Side-chain edits in a minibinder against an MSMEG_0570 family protein

A tyrosine at the end of a helix, with a second tyrosine in the loop just beyond it, marks this site on the MSMEG_0570 family nitrogen starvation response protein from Gammaproteobacteria. The binder is a helical, 70-residue minibinder. All structures and binding effects here are model predictions, and experiments might show something different.

Target sequence: MPAVNFYIRWPDGVEQQCYSPSTVIFSAFSPGDEMPLSEFMHKAEEALTQASERVKASYGYYCSSAADQLGQLKIKAQSYNDQNATVAILAMSEISR

Starting binder: SKELERVFRREARKRLRKVFAHMSPKKARKHIKKLAENEVMIEDLKEYYEENEGKLSPGEVVDIFAQMFQ

Computed backbone of the complex, before any changes:
């Protein structure tokens, strides 16, 4: 804690605001990063899972917002056929700053 | 301070009701009580409030933290 918003651009130019309940997401991404869709999804799943585990360890509750975010990313990723298409990390910021 | 702790426990009990509004009242009360009495959560709320130097009300701080459980 604090939570982080990270902003991405999908291969077709669609932009999305994403949420992480933990700063662990900074170990996965930095503003300006570009990577293949497959790499983005791998890193996102790992980081959001770790973030959720930290929330559960701290407060004893499952972090539904992290699971929802990962689910949304998985569904959106399915609309792209090319796993080498580029996802860009546009910005990252701690919430309430 | 002890007064600030009491404020955060009160705000948590009020504001977390909205987070759990879709479950039965009995389940919601259990979850709200567990979080409002969680010492780690209360200390984290206090720390965040103090770091923001009064720019956020205690209620606003609780609302930001509640986002994790949506």
């Amino acid at each position: 804690m604090p939570a982080v918003n990270f902003y991405i651009r999908w291969p077709d130019g669609v932009e999305q605001q994403c949420y992480s309940p933990s700063t662990v997401i900074f170990s996965a991404f930095s503003p300006g990063d570009e990577m293949p869709l497959s790499e983005f999804m791998h890193k996102a799943e790992e980081a959001l899972t770790q973030a959720s585990e930290r929330v559960k360890a701290s407060y004893g509750y499952y972090c539904s917002s992290a699971a929802d975010q990962l689910g949304q990313l998985k569904i959106k990723a399915q609309s792209y056929n090319d796993q080498n298409a580029t996802v860009a990390i546009l910005a990252m910021s701690e919430i309430s700053r | 301070s002890k007064e600030l702790e009491r404020v955060f426990r009160r705000e948590a009990r009020k504001r977390l009701r909205k987070v759990f509004a879709h479950m039965s009242p009995k389940k919601a009360r259990k979850h709200i009580k567990k979080l409002a009495e969680n010492e780690v959560m209360i200390e984290d709320l206090k720390e965040y409030y103090e770091e923001n130097e009064g720019k956020l009300s205690p209620g606003e701080v609780v609302d930001i933290f509640a986002q994790m459980f949506q």

Every edit is made in the binder. Each mutant is compared with the baseline, the best design so far, which is initially the starting binder.

The first mutant changes histidine 31 to lysine and valine 40 to glutamate. His31 rests against target Tyr61 and hydrogen-bonds to it, while Val40 lies on target Tyr59. Predicted affinity is lower, and no reliable pose emerges. Charged side chains may suit these rings poorly, though neither edit is isolated.

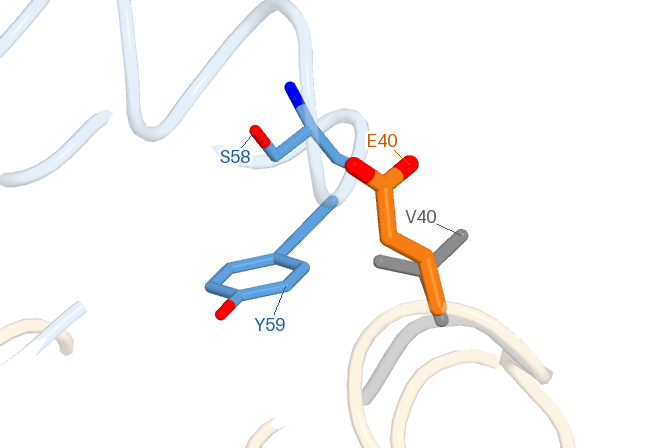
Valine 40 to glutamate, with the old side chain gray, the new one orange, and target Ser58 and Tyr59 blue. In every panel, a dashed line is a polar contact in that particular model; the text goes by what most predictions agree on, which may be fewer bonds.

Phenylalanine 69 to glutamine replaces a ring that sits against target Val55, Tyr59 and Tyr61, on a residue whose backbone hydrogen-bonds to target Ser64. The modelled interaction gets much weaker, leaving the binder's placement uncertain. A polar amide probably cannot stand in for the ring in this hydrophobic cluster.

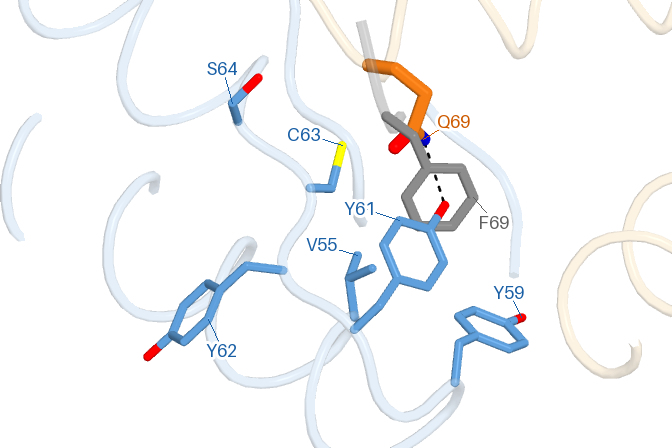
Phenylalanine 69 to glutamine, among target Val55, Tyr59, Tyr61 and Tyr62.

Phenylalanine 65 to tyrosine is paired with phenylalanine 69 to leucine. Phe65 touches target Met1, and Phe69 occupies the cluster just described. This mutant has lower predicted affinity and no dependable pose. Leucine may fill the cluster less completely, but either edit could contribute.

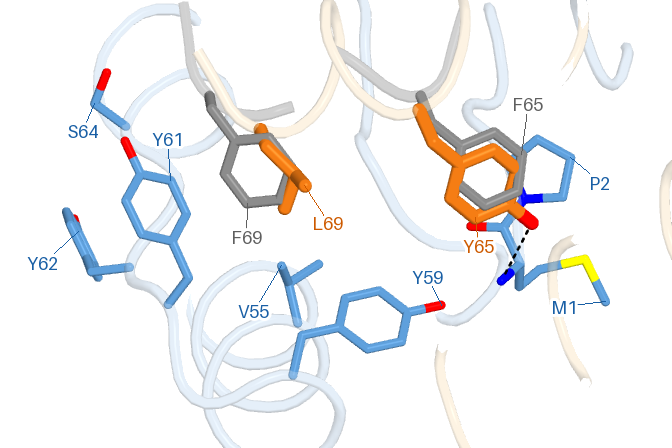
Phenylalanine 69 to leucine and phenylalanine 65 to tyrosine, with target Met1, Val55, Tyr59 and Tyr61.

Lysine 34 to histidine and leucine 56 to threonine alter residues lying against target Tyr61 and Ser96, respectively. The modelled interaction weakens. Without a trustworthy pose, contacts cannot explain the loss.

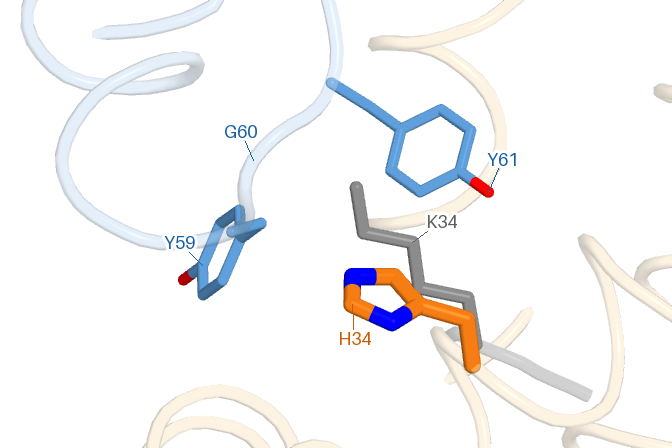
Lysine 34 to histidine, near target Tyr59, Gly60 and Tyr61.

Histidine 31 to lysine returns, now with glutamine 67 to lysine. His31 hydrogen-bonds to target Tyr61, and Gln67 leans on target Tyr19. Predicted affinity is lower, and the pose is unresolved. Both mutants carrying Lys31 lose ground, but each includes another edit.

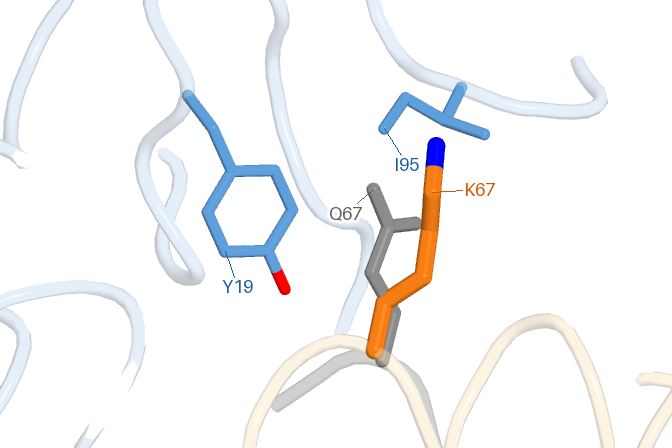
Glutamine 67 to lysine, near target Tyr19 and Ile95.

Phenylalanine 65 to histidine changes only the ring that touches target Met1. The result is a weaker modelled interaction, with no clear placement. This position may prefer a nonpolar ring.

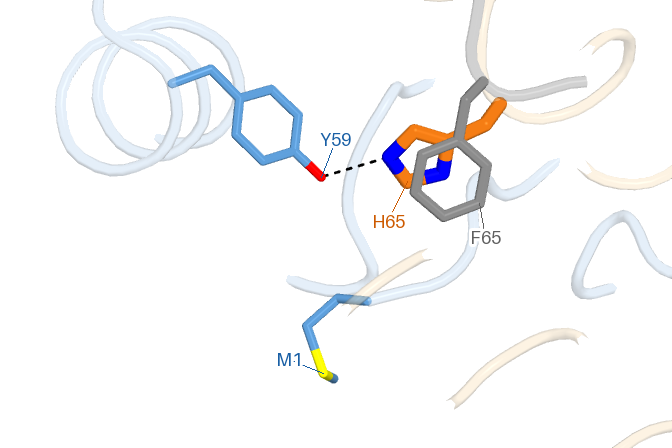
Phenylalanine 65 to histidine, with target Met1 and Tyr59.

Valine 40 to isoleucine and methionine 41 to phenylalanine alter neighbors in the binder's third helix, both in contact with target Tyr59. Predicted affinity is higher, and this mutant becomes the baseline. Phe41 lies against Tyr59, whereas Ile40 only grazes target Ser58 and Tyr59. The pose shifts: binder Ile64 meets target Pro2, and binder Gln67 gains contact with target Ile95 and a backbone hydrogen bond to target Tyr19. Binder His31 and Tyr48 lose their hydrogen bonds to the target, and binder Leu35 leaves target Tyr61. Larger hydrophobic side chains may seat the helix better, although neither edit can be credited alone.

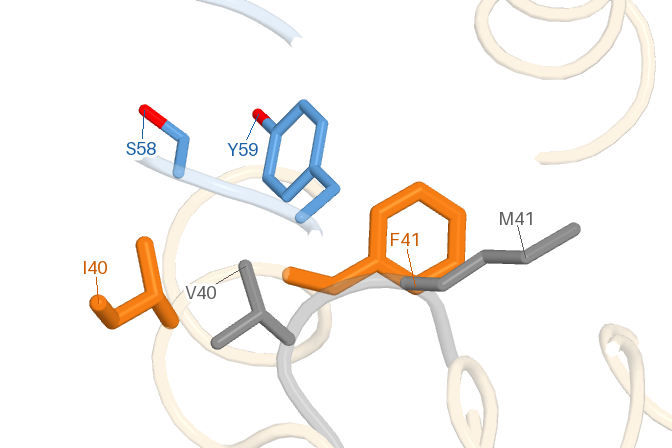
Valine 40 to isoleucine and methionine 41 to phenylalanine, beside target Ser58 and Tyr59.

Tyrosine 48 to leucine accompanies phenylalanine 69 to serine. Tyr48 touches target Pro2, and Phe69 still occupies the hydrophobic cluster. The modelled interaction gets far weaker, and no reliable pose is found. Losing the Phe69 ring is a plausible cause, given the glutamine result, but Leu48 may contribute.

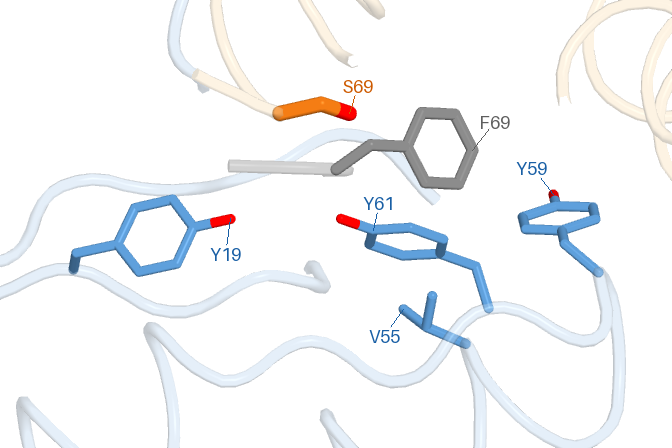
Phenylalanine 69 to serine, overlaid on the baseline pose with target Val55, Tyr59 and Tyr61.

Glutamate 51 to tryptophan edits a third-helix residue that has no persistent contact with the target. Predicted affinity is much lower, and the binder cannot be placed with confidence. The baseline's contacts offer no explanation.

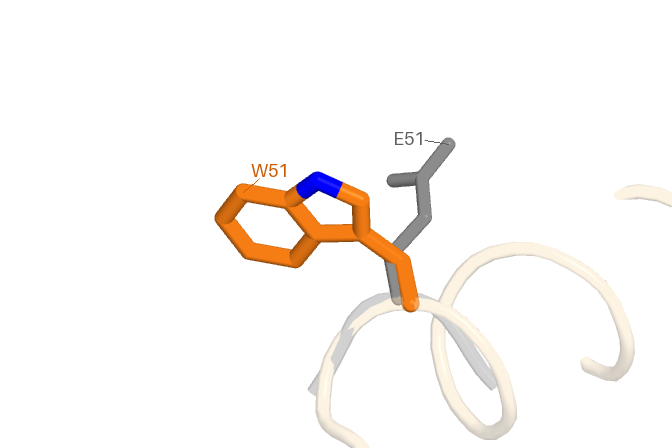
Glutamate 51 to tryptophan, overlaid on the baseline pose, with no target residue close enough to draw.

Histidine 31 to isoleucine and tyrosine 48 to glutamate replace residues touching target Tyr61 and Pro2, respectively. The modelled interaction gets stronger, and both edits enter the baseline. Ile31 keeps the Tyr61 contact, while Glu48 touches and hydrogen-bonds to target Ser96 and forms a salt bridge with target Arg97. Binder Gln67 trades its recently gained contacts for packing against target Tyr19 and a backbone hydrogen bond to target Ser65. Binder Met68 meets target Val55, and binder Ile64 leaves target Pro2. Charge pairing at the target's C-terminus is a likely benefit, though Ile31 may share the credit.

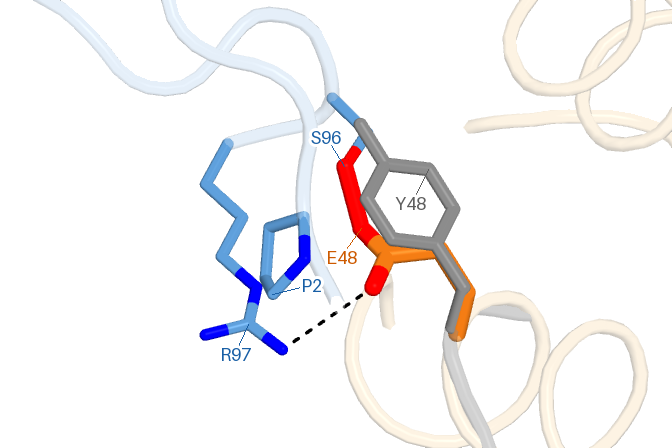
Tyrosine 48 to glutamate, with the old binder overlaid on the new pose near target Pro2, Ser96 and Arg97.

Aspartate 44 to glycine comes with phenylalanine 69 to tyrosine. Asp44 touches and hydrogen-bonds to target Tyr59, and Phe69 now contacts target Val55, Tyr61 and Tyr62. Predicted affinity is far lower, with no dependable pose. Glycine removes a hydrogen-bonding side chain and may loosen the helix, while the added hydroxyl may fit the cluster poorly.

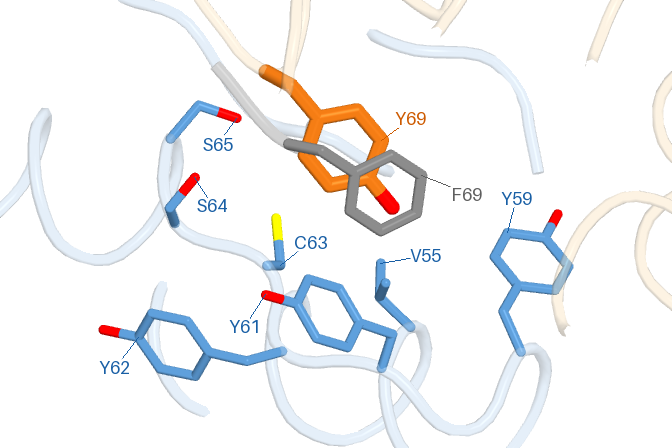
Phenylalanine 69 to tyrosine, overlaid on the baseline pose with target Val55, Tyr59, Tyr61 and Tyr62.

Another mutant combines lysine 34 to tyrosine with phenylalanine 65 to tyrosine. Lys34 hydrogen-bonds to the backbone of target Gly60, and Phe65 now just brushes target Tyr59. The modelled interaction gets much weaker. Tyr34 lies on Gly60 and hydrogen-bonds to the Tyr59 backbone, and Tyr65 bonds to the backbone of target Met1. However, binder Asn38 and Gln67 lose hydrogen bonds to target Ser58 and Ser65, respectively, and binder Phe69 leaves target Tyr62. The new bonds apparently do not repay these losses.

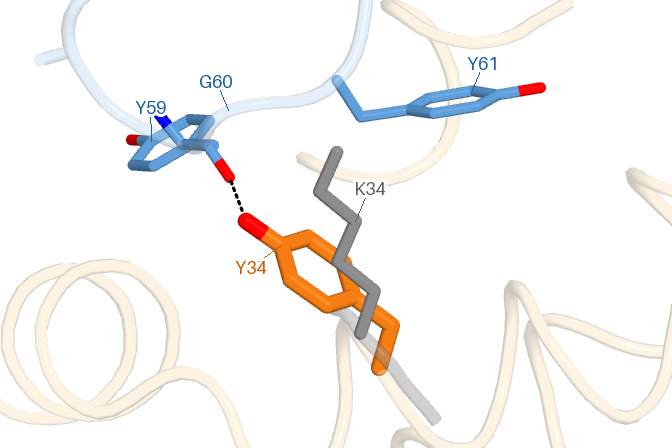
Lysine 34 to tyrosine, beside target Tyr59, Gly60 and Tyr61.

Phenylalanine 65 to tyrosine is then made alone, at the ring that brushes target Tyr59. Predicted affinity is lower. Tyr65 again bonds to the backbone of target Met1, and binder Ile40 gains contact with target Ser58, but binder Phe69 again leaves target Tyr62. Accommodating the hydroxyl may disturb nearby packing. The larger loss in the preceding mutant suggests that Tyr34 adds a cost there.

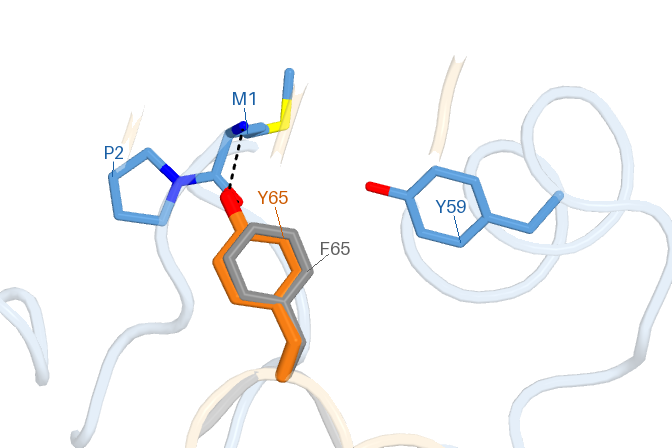
Phenylalanine 65 to tyrosine, with target Met1, Pro2 and Tyr59.

Isoleucine 40 to methionine replaces a branched side chain resting on target Tyr59. Predicted affinity is essentially unchanged, so the baseline keeps isoleucine. Met40 rests on target Ser58 instead, apparently an even trade.

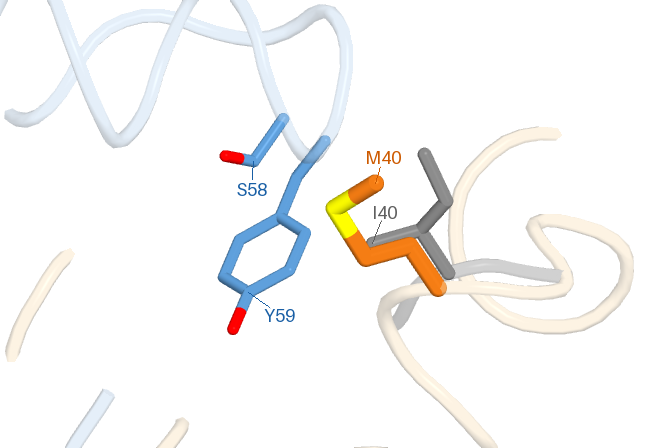
Isoleucine 40 to methionine, beside target Ser58 and Tyr59.

Glutamate 51 to tryptophan is repeated on the current baseline, where Glu51 touches target Arg97. The modelled interaction gets stronger, and the edit is carried forward. Trp51 also lies against Arg97, while binder Glu48 loses its packing with target Ser96 but keeps the hydrogen bond. An indole offers arginine a broad surface and possibly a cation–π interaction. The contrast with the earlier result suggests that tryptophan helps only once Arg97 is within reach, as it is after the edits at binder positions 31 and 48.

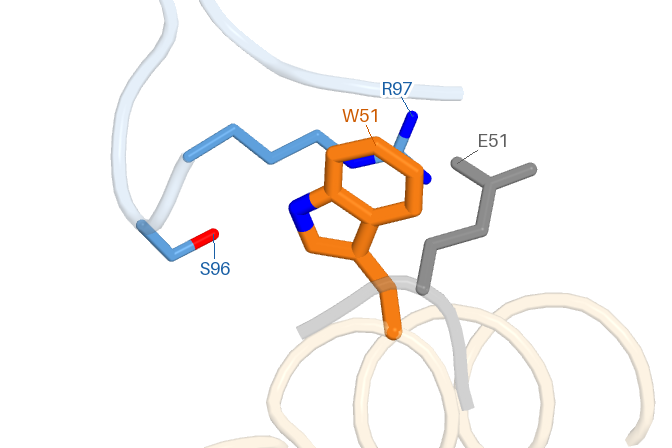
Glutamate 51 to tryptophan, beside target Ser96 and Arg97.

Glutamate 48 to proline changes the residue that hydrogen-bonds to target Ser96 and pairs with target Arg97. Predicted affinity is much lower, and the pose becomes uncertain. Proline lacks the carboxylate needed for both interactions and probably distorts the third helix.

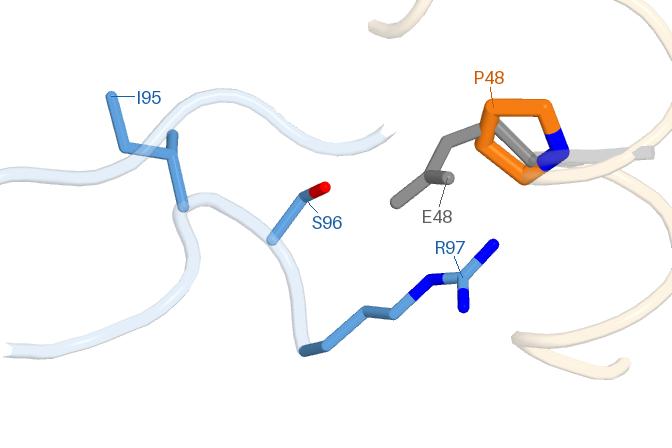
Glutamate 48 to proline, overlaid on the baseline pose with target Ile95, Ser96 and Arg97.

Phenylalanine 69 to tyrosine is combined with glutamine 70 to leucine. Phe69 sits against target Val55, Tyr61 and Tyr62, and the Gln70 backbone hydrogen-bonds to target Ser64 and Ser65. A far weaker modelled interaction follows, without a reliable pose. Both mutants carrying Tyr69 fare badly, which suggests that the hydroxyl is unwelcome, although neither isolates it.

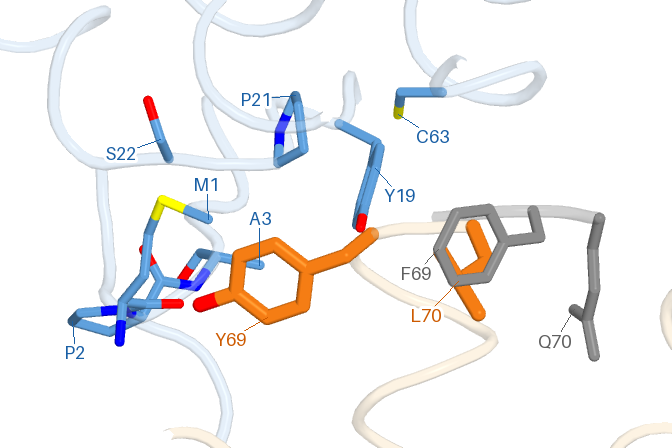
Phenylalanine 69 to tyrosine and glutamine 70 to leucine, overlaid on the baseline pose with target Met1, Tyr19, Pro21 and Cys63.

Arginine 17 to lysine and serine 57 to threonine affect the binder's first helix and a loop, at positions with no lasting target contact. Predicted affinity stays about the same, and neither edit is kept. The new residues also make no steady contact, which probably explains the result, although binder Glu48 regains its packing with target Ser96.

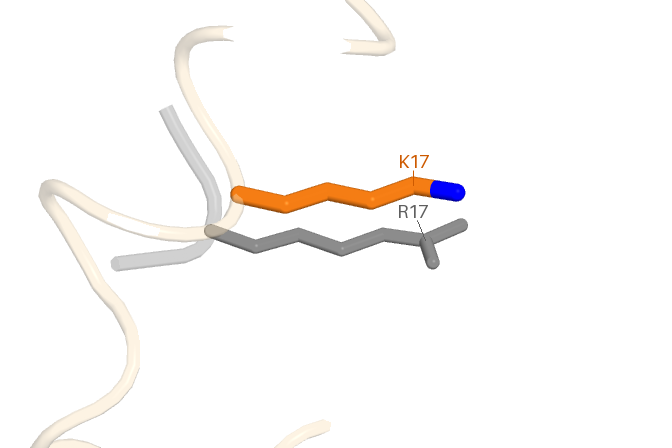
Arginine 17 to lysine, with no target residue close enough to draw.

Asparagine 52 to aspartate alters a side chain that hydrogen-bonds to the backbone of target Ser96. The modelled interaction gets much weaker. Asp52 holds no stable contact, binder Asn38 loses its bond to target Ser58 and its packing with target Tyr59, and binder Glu48 no longer lies against target Arg97. Aspartate lacks the amide's hydrogen-bond donor, and its charge may repel Glu48, one helical turn away.

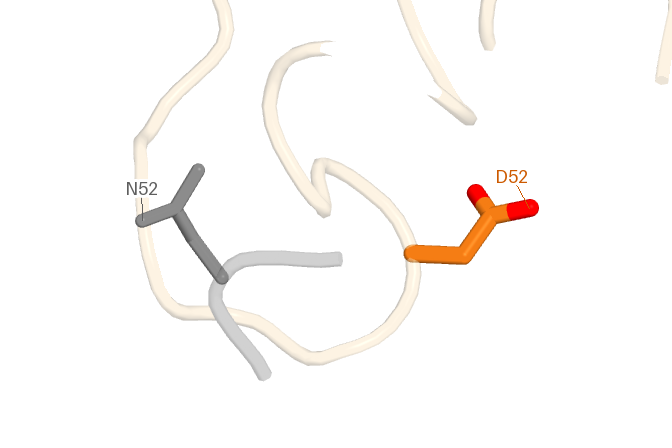
Asparagine 52 to aspartate, with the old binder overlaid on the new pose and no target residue close enough to draw.

The best design carries histidine 31 to isoleucine, valine 40 to isoleucine, methionine 41 to phenylalanine, tyrosine 48 to glutamate and glutamate 51 to tryptophan. Its predicted affinity is much higher than that of the starting binder, and its interface is modelled with confidence.

Final binder: SKELERVFRREARKRLRKVFAHMSPKKARKIIKKLAENEIFIEDLKEEYEWNEGKLSPGEVVDIFAQMFQ

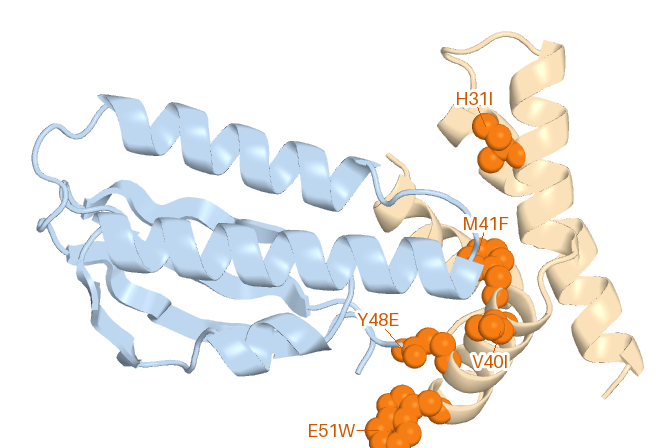
The final complex, with the target pale blue, the binder pale orange, and side chains that differ from the start as orange spheres.

The predictions favor a binder that covers the target's tyrosines with nonpolar side chains. Phenylalanine is preferred at binder position 69, against target Val55, Tyr61 and Tyr62, and at position 65. Binder Phe41, Met68 and Ile40 cover target Tyr59, with methionine about as good at 40, while binder Ile31 and Phe20 cover target Tyr61. Hydrogen bonds surround this packing: binder Asp44 reaches target Tyr59, binder Lys34 and Asn38 reach the target backbone from Ser58 to Gly60, and the backbone of binder residues 67 to 70 meets target Ser64 and Ser65.

At target Ser96 and Arg97, the predictions favor a carboxylate at binder position 48, a neutral amide at 52 and, once Arg97 is within reach, tryptophan at 51. They disfavor polar replacements at 65 and 69, proline at 48 and aspartate at 52. Lysine at 31 or 67, glutamate at 40, glycine at 44 and rings at 34 also look unfavorable, though that evidence comes from paired edits.